# Reading the interface between a nanobody and acylphosphatase

The target is an acylphosphatase from Gammaproteobacteria: MSHICVKATVSGRVQRVGFRFHTAHEGLKHSLTGYARNEADGSVTVLMCGEERNVEALLAWLVQGPPTANVIQLVHEHVDWQAIDGFSIQ

The starting binder is a nanobody (VHH) of 123 residues: EVQLVESGGGLVQAGGSLRLFCAASGFTARIYAIAWLRQAPGKRREWVATITNNGNTYYADSVKDRFTISRDNAKNTVSLQMNSLKPEDTAIYFCARLTSSNTADVLSNVDYWGQGTQVTVSS

Structure prediction before any mutation:
């Protein structure tokens, strides 16, 4: 019933280390839609939409990310609902 | 279930100290911004302090240099050390989880509130 969208900005050594691929995999595993997008400043933006408890699970995972990454900062906020199919890499 | 439970309130004389605790369950506190707010009798709820997920701390002018917000990640708790207490600090103190990990507008961005703990400062 509680379906939300959260946009996170992930900073650190998070590009070119498989971060977006692993994030999309984890998102789909938790039945979330959204995307993981590389930004020009070296960060990754992650949109995650779905049930609140599943969004929380992905947020908790993003604190560390995959072992190939080094997450230094995670900033996130609720955003308006967005109807998205799947979980893409951008 | 997301819950925030405050403790540590009580009666203290002016100039004294108290330490409040906010126990978080159902979520990992360090991935969110957690704020303390307070409500004196007959007044609206006001912001006191915030700790962001990255550990940055912010304080209302009225409590700056007297109060310290901190987080214990191992215990999943946030605390508020209150020193040099004044009768004006008398209030119910609430902890709150924010919808953003870093926001300036605290009152508009609370998604979960604790039940509150009473702090009474006598002269």
């Amino acid at each position: 019933m509680s379906h939300i969208c959260v946009k996170a900005t992930v900073s650190g050594r998070v590009q070119r280390v498989g971060f977006r691929f692993h994030t999309a995999h984890e998102g789909l595993k938790h039945s979330l839609t959204g995307y993981a997008r590389n930004e020009a400043d070296g960060s990754v933006t992650v949109l995650m939409c779905g049930e609140e408890r599943n969004v929380e699970a992905l947020l908790a995972w993003l604190v560390q990310g995959p072992p190939t990454a080094n997450v230094i900062q995670l900033v996130h906020e609720h955003v308006d609902w967005q109807a998205i199919d799947g979980f893409s890499i951008q | 279930e997301v819950q925030l439970v405050e403790s540590g309130g009580g009666l203290v004389q002016a100039g004294g100290s108290l330490r409040l605790f906010c126990a978080a369950s159902g979520f990992t506190a360090r991935i969110y911004a957690i704020a303390w707010l307070r409500q004196a009798p007959g007044k609206r709820r006001e912001w006191v302090a915030t700790i962001t997920n990255n550990g940055n701390t912010y304080y209302a002018d009225s409590v700056k240099d007297r109060f310290t917000i901190s987080r214990d990640n191992a215990k999943n708790t946030v605390s508020l050390q209150m020193n040099s207490l004044k009768p004006e600090d008398t209030a119910i103190y609430f902890c709150a989880r924010l919808t953003s990990s870093n926001t300036a507008d605290v009152l508009s961005n609370v998604d979960y509130w604790g039940q509150g703990t009473q702090v009474t400062v006598s002269s």

The site on the target combines a helical surface, carrying E52, E56, L59 and V63, with a neighbouring strand that runs through L74 to H78. From the nanobody's CDR1 loop, T28, I31 and Y32 meet the helical surface, and I31 and Y32 also reach target H76. In CDR2, N53 hydrogen-bonds to the backbone of target L74. CDR3 lays T99, S100 and S101 along the strand and places R97, D111 and Y112 near target E52. Numbering is sequential along each chain and follows no antibody scheme.

Every structure and binding effect described here is predicted by computation, not measured. Each candidate is built from the best design so far, called the parent, and is compared with it.

## Where CDR1 and CDR3 meet the target strand

Y32→R, in CDR1, is predicted to bind more weakly than the starting design, which remains the parent. The tyrosine hydrogen-bonds to target E56 and rests against both E56 and H76. Arginine might seem a natural partner for a glutamate, but this candidate cannot be placed reliably on the target. One inference is that a flexible, charged chain fills this space less well than a flat ring.

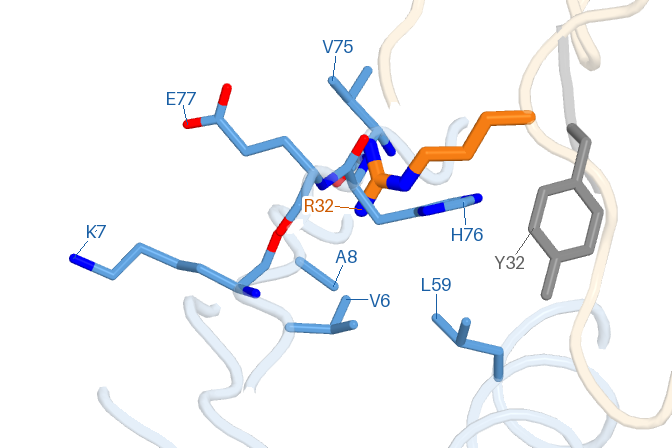
Y32→R is overlaid on the parent's pose near target L59, V75, H76 and E77, with the old side chain in gray, the new one in orange and target residues in blue. These views use one predicted model apiece and draw its polar contacts as dashes; some don't hold up in repeat predictions, and the text doesn't count them.

S101→T, in CDR3, is predicted to bind far more tightly and becomes the parent. Either residue pairs its backbone with that of target H76, hydrogen-bonds to the same backbone through its side chain, and lies against the histidine. The difference appears elsewhere, as binder I31 gains contact with target A60. Threonine keeps the hydroxyl and adds a methyl group, and its branched shape favors an extended backbone, which may steady the loop along the strand.

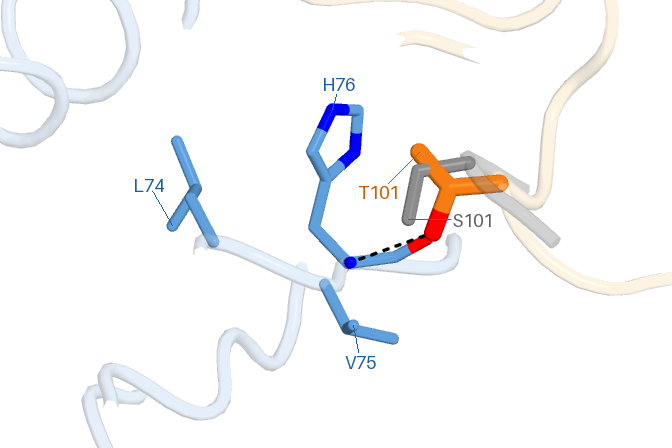
S101→T is shown beside target L74, V75 and H76.

Farther along CDR3, N109→K is predicted to be harmless but no improvement, so the parent stays. Neither asparagine nor lysine keeps a lasting contact with the target. Although the site is rich in glutamates, the added positive charge apparently finds no partner from here.

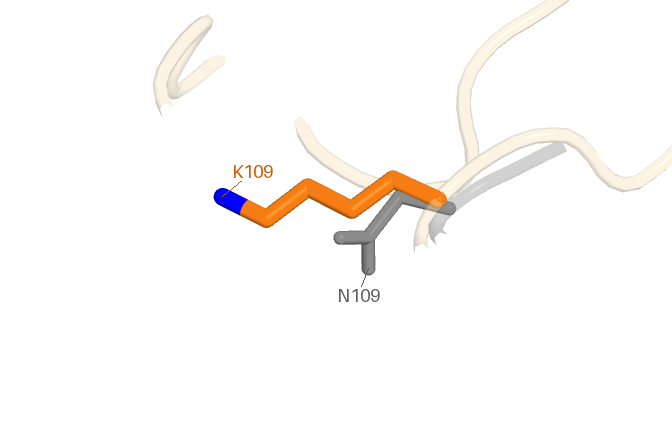
N109→K is shown with no target residue near enough to draw.

The CDR3 mutation S100→Y is expected to hurt badly and is dropped. The parent's small serine sits against target E77, between binder residues that pair with the strand's backbone. With tyrosine, no dependable bound arrangement emerges. A large ring may be hard to accommodate while that pairing holds.

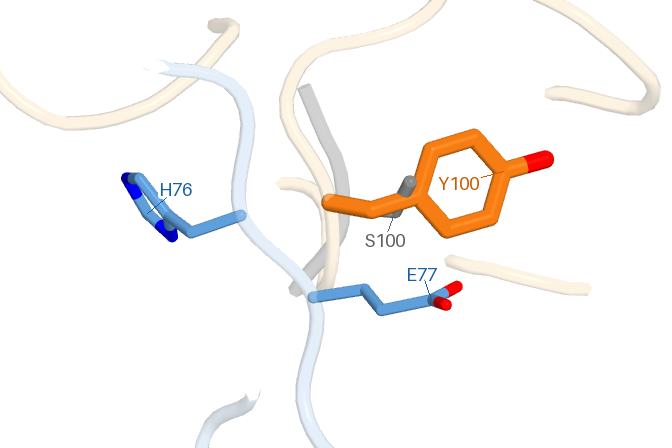
S100→Y is shown with target H76 and E77.

## CDR2 and the strand-pairing stretch of CDR3

T52→N, in CDR2, gives a better predicted binder and is carried forward. Neither residue makes a steady contact with the target, so the contacts do not explain the gain. An effect on loop shape is conceivable, since the next binder residue, N53, bonds to target L74.

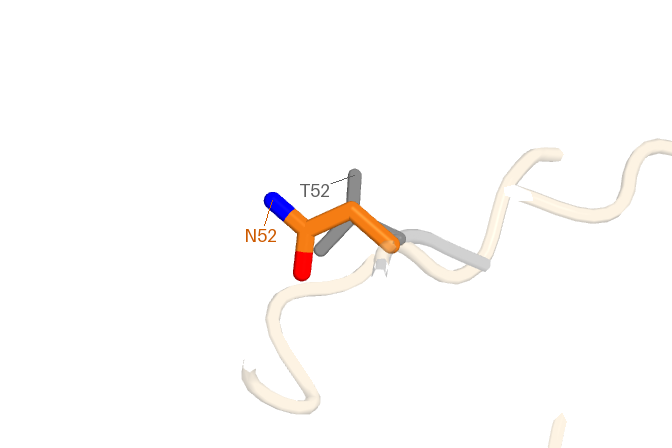
T52→N is shown with no target residue within drawing range.

T101→S, which returns this CDR3 position to serine, is predicted to be harmful, and threonine stays. The hydrogen bonds and packing with target H76 survive the change. Threonine is thus preferred with either residue at binder position 52, consistent with a benefit from its shape that the bonds alone do not reveal.

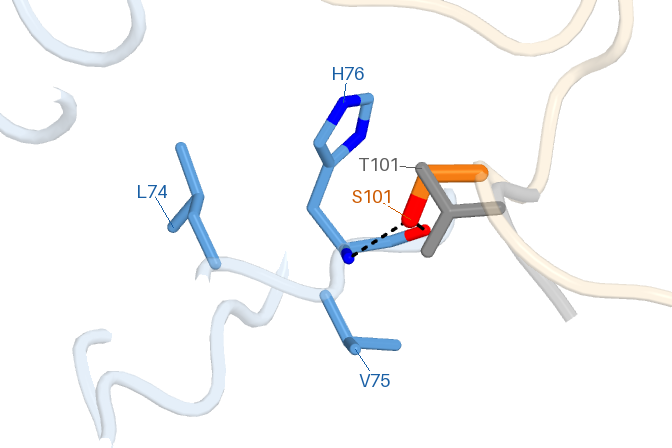
T101→S is shown alongside target L74, V75 and H76.

F27→S/T101→V, spanning CDR1 and CDR3, is predicted to bind much more weakly and is set aside. In the parent, F27 only grazes target E56, while T101 bonds to the backbone of target H76. The candidate has no trustworthy placement. Valine keeps threonine's shape without its hydroxyl, and serine removes a ring that may support CDR1. Either loss could be responsible.

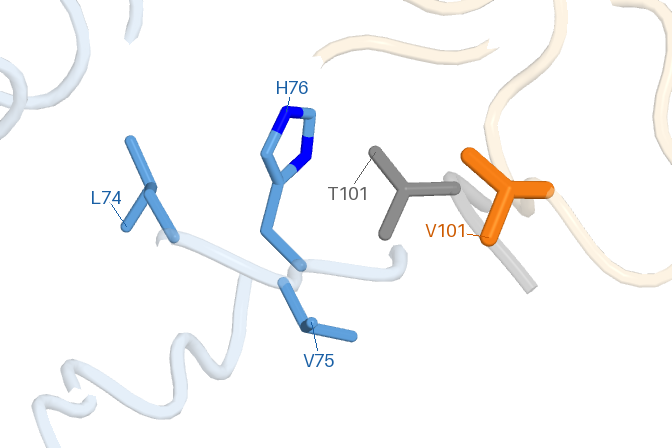
T101→V is superimposed on the parent's pose beside target L74, V75 and H76.

## Along the helical surface

Y32→F/S100→V makes a far poorer predicted binder, leaving the parent in place. Phenylalanine still lies against target E56 and H76, and valine still meets target E77. Without the tyrosine hydroxyl, however, the hydrogen bond to E56 disappears. Binder T28 also loses its backbone bond to E56, while binder R97 gains a salt bridge to it. The altered bonding around this glutamate is a plausible cause, though the valine's share cannot be separated.

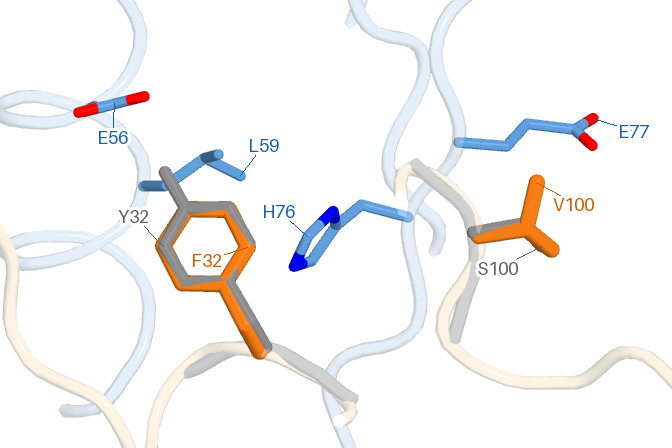
Y32→F/S100→V is shown with target E56, L59, H76 and E77.

In CDR1, I31→H is predicted to be very harmful and is not kept. Isoleucine nestles against target L59 and A60 while its backbone hydrogen-bonds to target H76. The histidine candidate's position on the target is too uncertain to read contacts from. A rigid, polar ring probably suits this nonpolar patch less well than an aliphatic chain does.

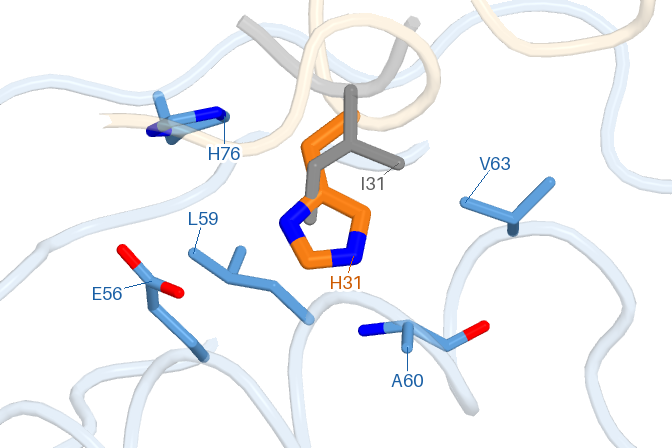
I31→H is shown among target E56, L59, A60, V63 and H76.

With T28→H, also in CDR1, predicted binding is about unchanged, and the parent keeps its threonine. The backbone hydrogen bond to target E56 persists, and histidine adds a side-chain bond to the same glutamate. An extra hydrogen bond need not bring a gain, perhaps because both partners must give up water to form it.

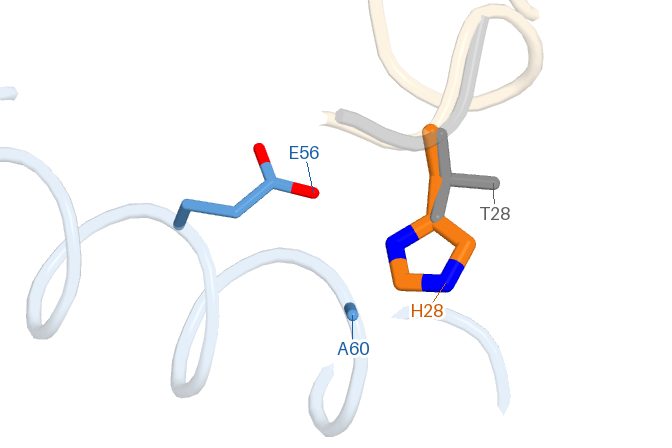
T28→H is shown next to target E56 and A60.

R97→H, at the base of CDR3, is expected to hurt severely and is discarded. Arginine forms a salt bridge with target E52, whereas the histidine candidate yields no reliable model of the complex. Histidine is shorter and mostly uncharged at neutral pH, so it likely lacks both the reach and the charge for that pairing.

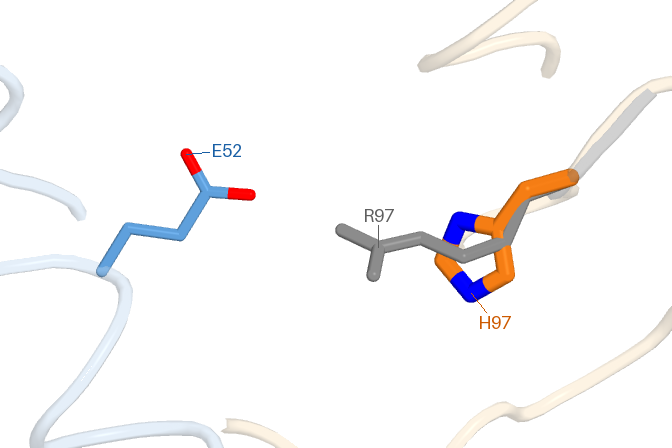
R97→H is laid over the parent's pose near target E52.

## From the strand to the edge of the helix

The CDR3 pair S100→W/T101→N is predicted to bind far more weakly, so the parent stands. The original residues lie against target E77 and bond to target H76, respectively, and where their replacements sit is uncertain. Tryptophan's bulk recalls the tyrosine tried at position 100, while asparagine gives up threonine's hydroxyl and its branching next to the backbone. Either or both may disturb the strand pairing.

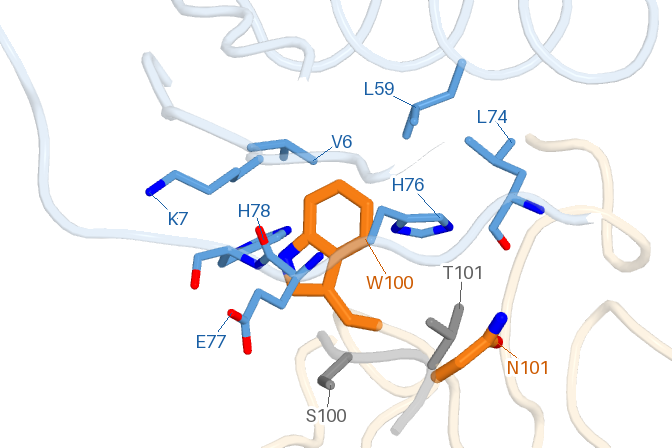
S100→W/T101→N is overlaid on the parent's pose, with target residues including L74, H76, E77 and H78.

R30→K, in CDR1, yields a much poorer predicted binder and goes no further. The arginine only brushes target V63, and lysine preserves its charge, yet the candidate cannot be positioned with confidence. So slight a contact does not explain so large a loss. Even a conservative swap at the rim of an interface is worth checking.

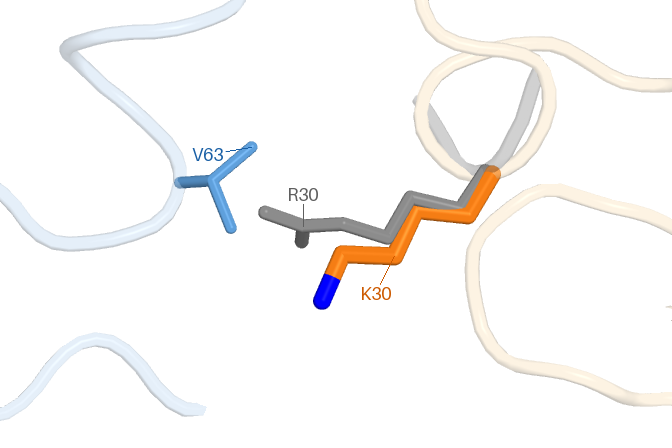
R30→K is superimposed on the parent's pose beside target V63.

N53→L/S100→Y, in CDR2 and CDR3, is predicted to be strongly harmful and is rejected. Here the nanobody docks differently. Binder position 53 trades its hydrogen bond to the backbone of target L74 for contact with V63. Binder position 100 leaves target E77 to lie against V63, Q73 and L74, pairing backbones with L74. These new contacts belong to a less favorable arrangement. The result fits the earlier loss with S100→Y alone, although leucine may contribute.

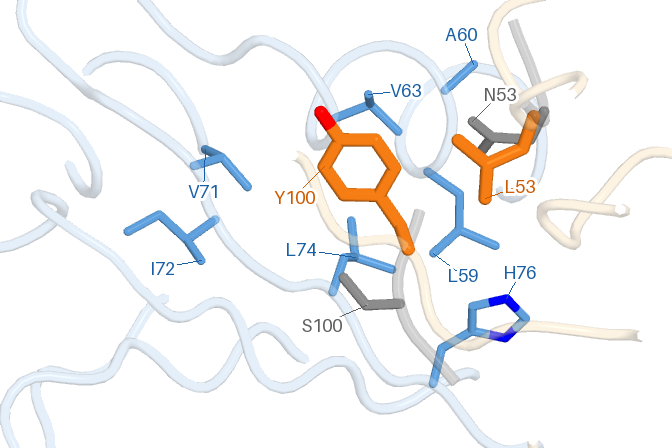
N53→L/S100→Y is shown with the parent laid onto the new pose, near target residues including V63, I72, L74 and H76.

## In and around the contact surface

Y58→N/N109→K, in CDR2 and CDR3, is expected to help, and both mutations enter the parent. Neither position holds a steady target contact before or after, but binder T101 now also rests against target V75, suggesting an indirect adjustment. N109→K alone makes little difference in an earlier parent, which points toward Y58→N or the combination. Since Y58→N is not tested alone, the credit stays with the pair.

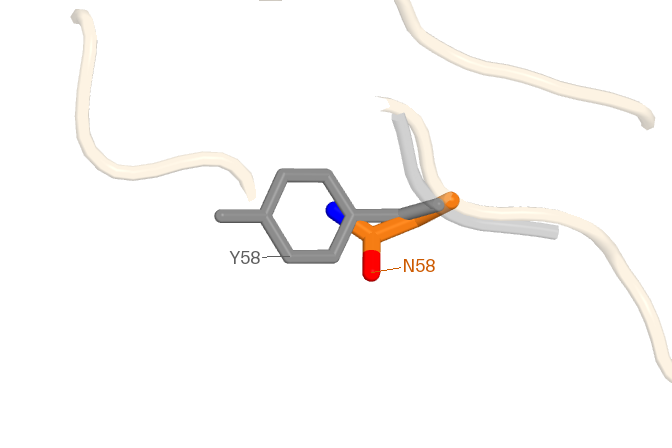
Y58→N is shown with no target residue close enough to include.

I31→V/N52→D, in CDR1 and CDR2, is predicted to bind much more weakly and is not adopted. Valine retains contact with target L59 and A60 and the backbone bond to H76, and binder position 52 still has no steady partner. Elsewhere, binder Y32 loses its hydrogen bond to target E56. The shorter valine might shift CDR1, or aspartate's negative charge might be unwelcome near an acidic site, but this candidate cannot distinguish the two.

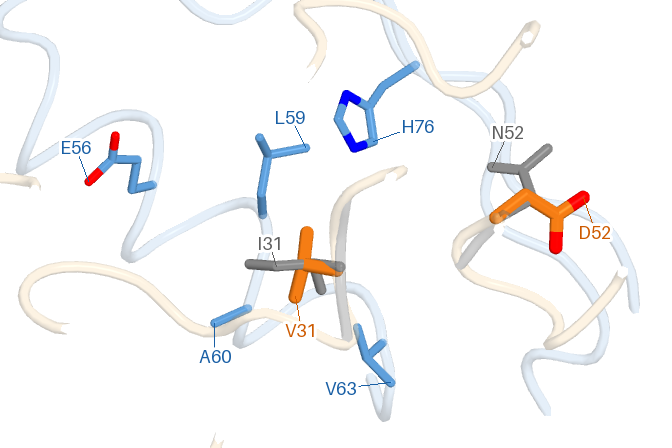
I31→V/N52→D is shown with target E56, L59, A60, V63 and H76.

In CDR3, D111→R is predicted to bind more tightly and becomes the parent. Aspartate holds a negative charge close to target E52. Arginine forms a salt bridge with that glutamate, hydrogen-bonds to target S2 and leans against target H78. Turning repulsion into attraction probably explains the gain, together with the longer side chain's reach.

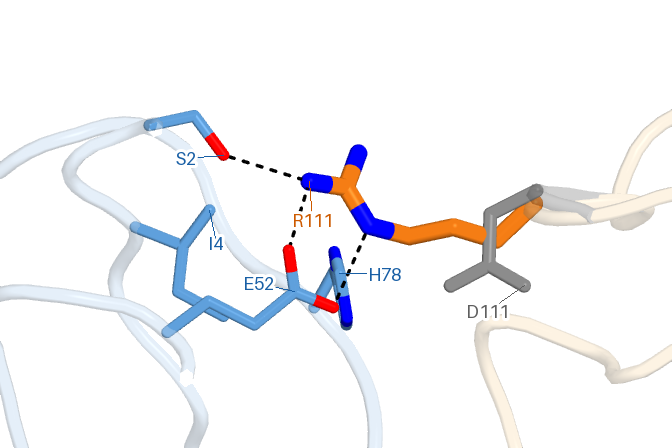
D111→R is shown with target S2, I4, E52 and H78.

## The interface as a whole

The best design carries T52→N/Y58→N/S101→T/N109→K/D111→R and is predicted to bind far more tightly than the start, with a confidently modelled interface.

Its sequence is: EVQLVESGGGLVQAGGSLRLFCAASGFTARIYAIAWLRQAPGKRREWVATINNNGNTNYADSVKDRFTISRDNAKNTVSLQMNSLKPEDTAIYFCARLTSTNTADVLSKVRYWGQGTQVTVSS

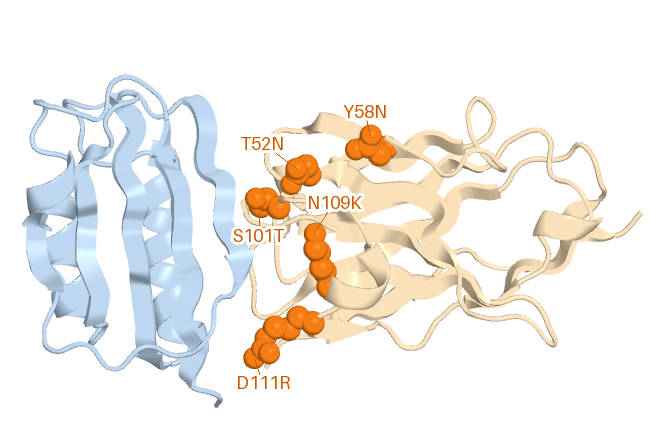
The whole final complex is shown with the target in pale blue, the binder in pale orange and the side chains that differ from the start as orange spheres.

Along the target strand, the predictions favor backbone pairing from binder T99 and T101 to target H78 and H76. They prefer threonine at position 101 and a small serine at 100, with binder N53 bonding to target L74. Around target E52 they favor arginines at binder positions 97 and 111, accompanied by a hydrogen bond from Y112. On the rest of the helical surface they favor aliphatic I31 against target L59 and A60, and Y32 offering both ring and hydroxyl to target E56. Binder position 28, which bonds through its backbone, accepts threonine or histidine.

For less visible reasons, the predictions also favor binder R30, N52 and the N58/K109 pair. They argue against a bulky aromatic at position 100, histidine at 31 or 97, arginine at 32, and a negative charge facing target E52.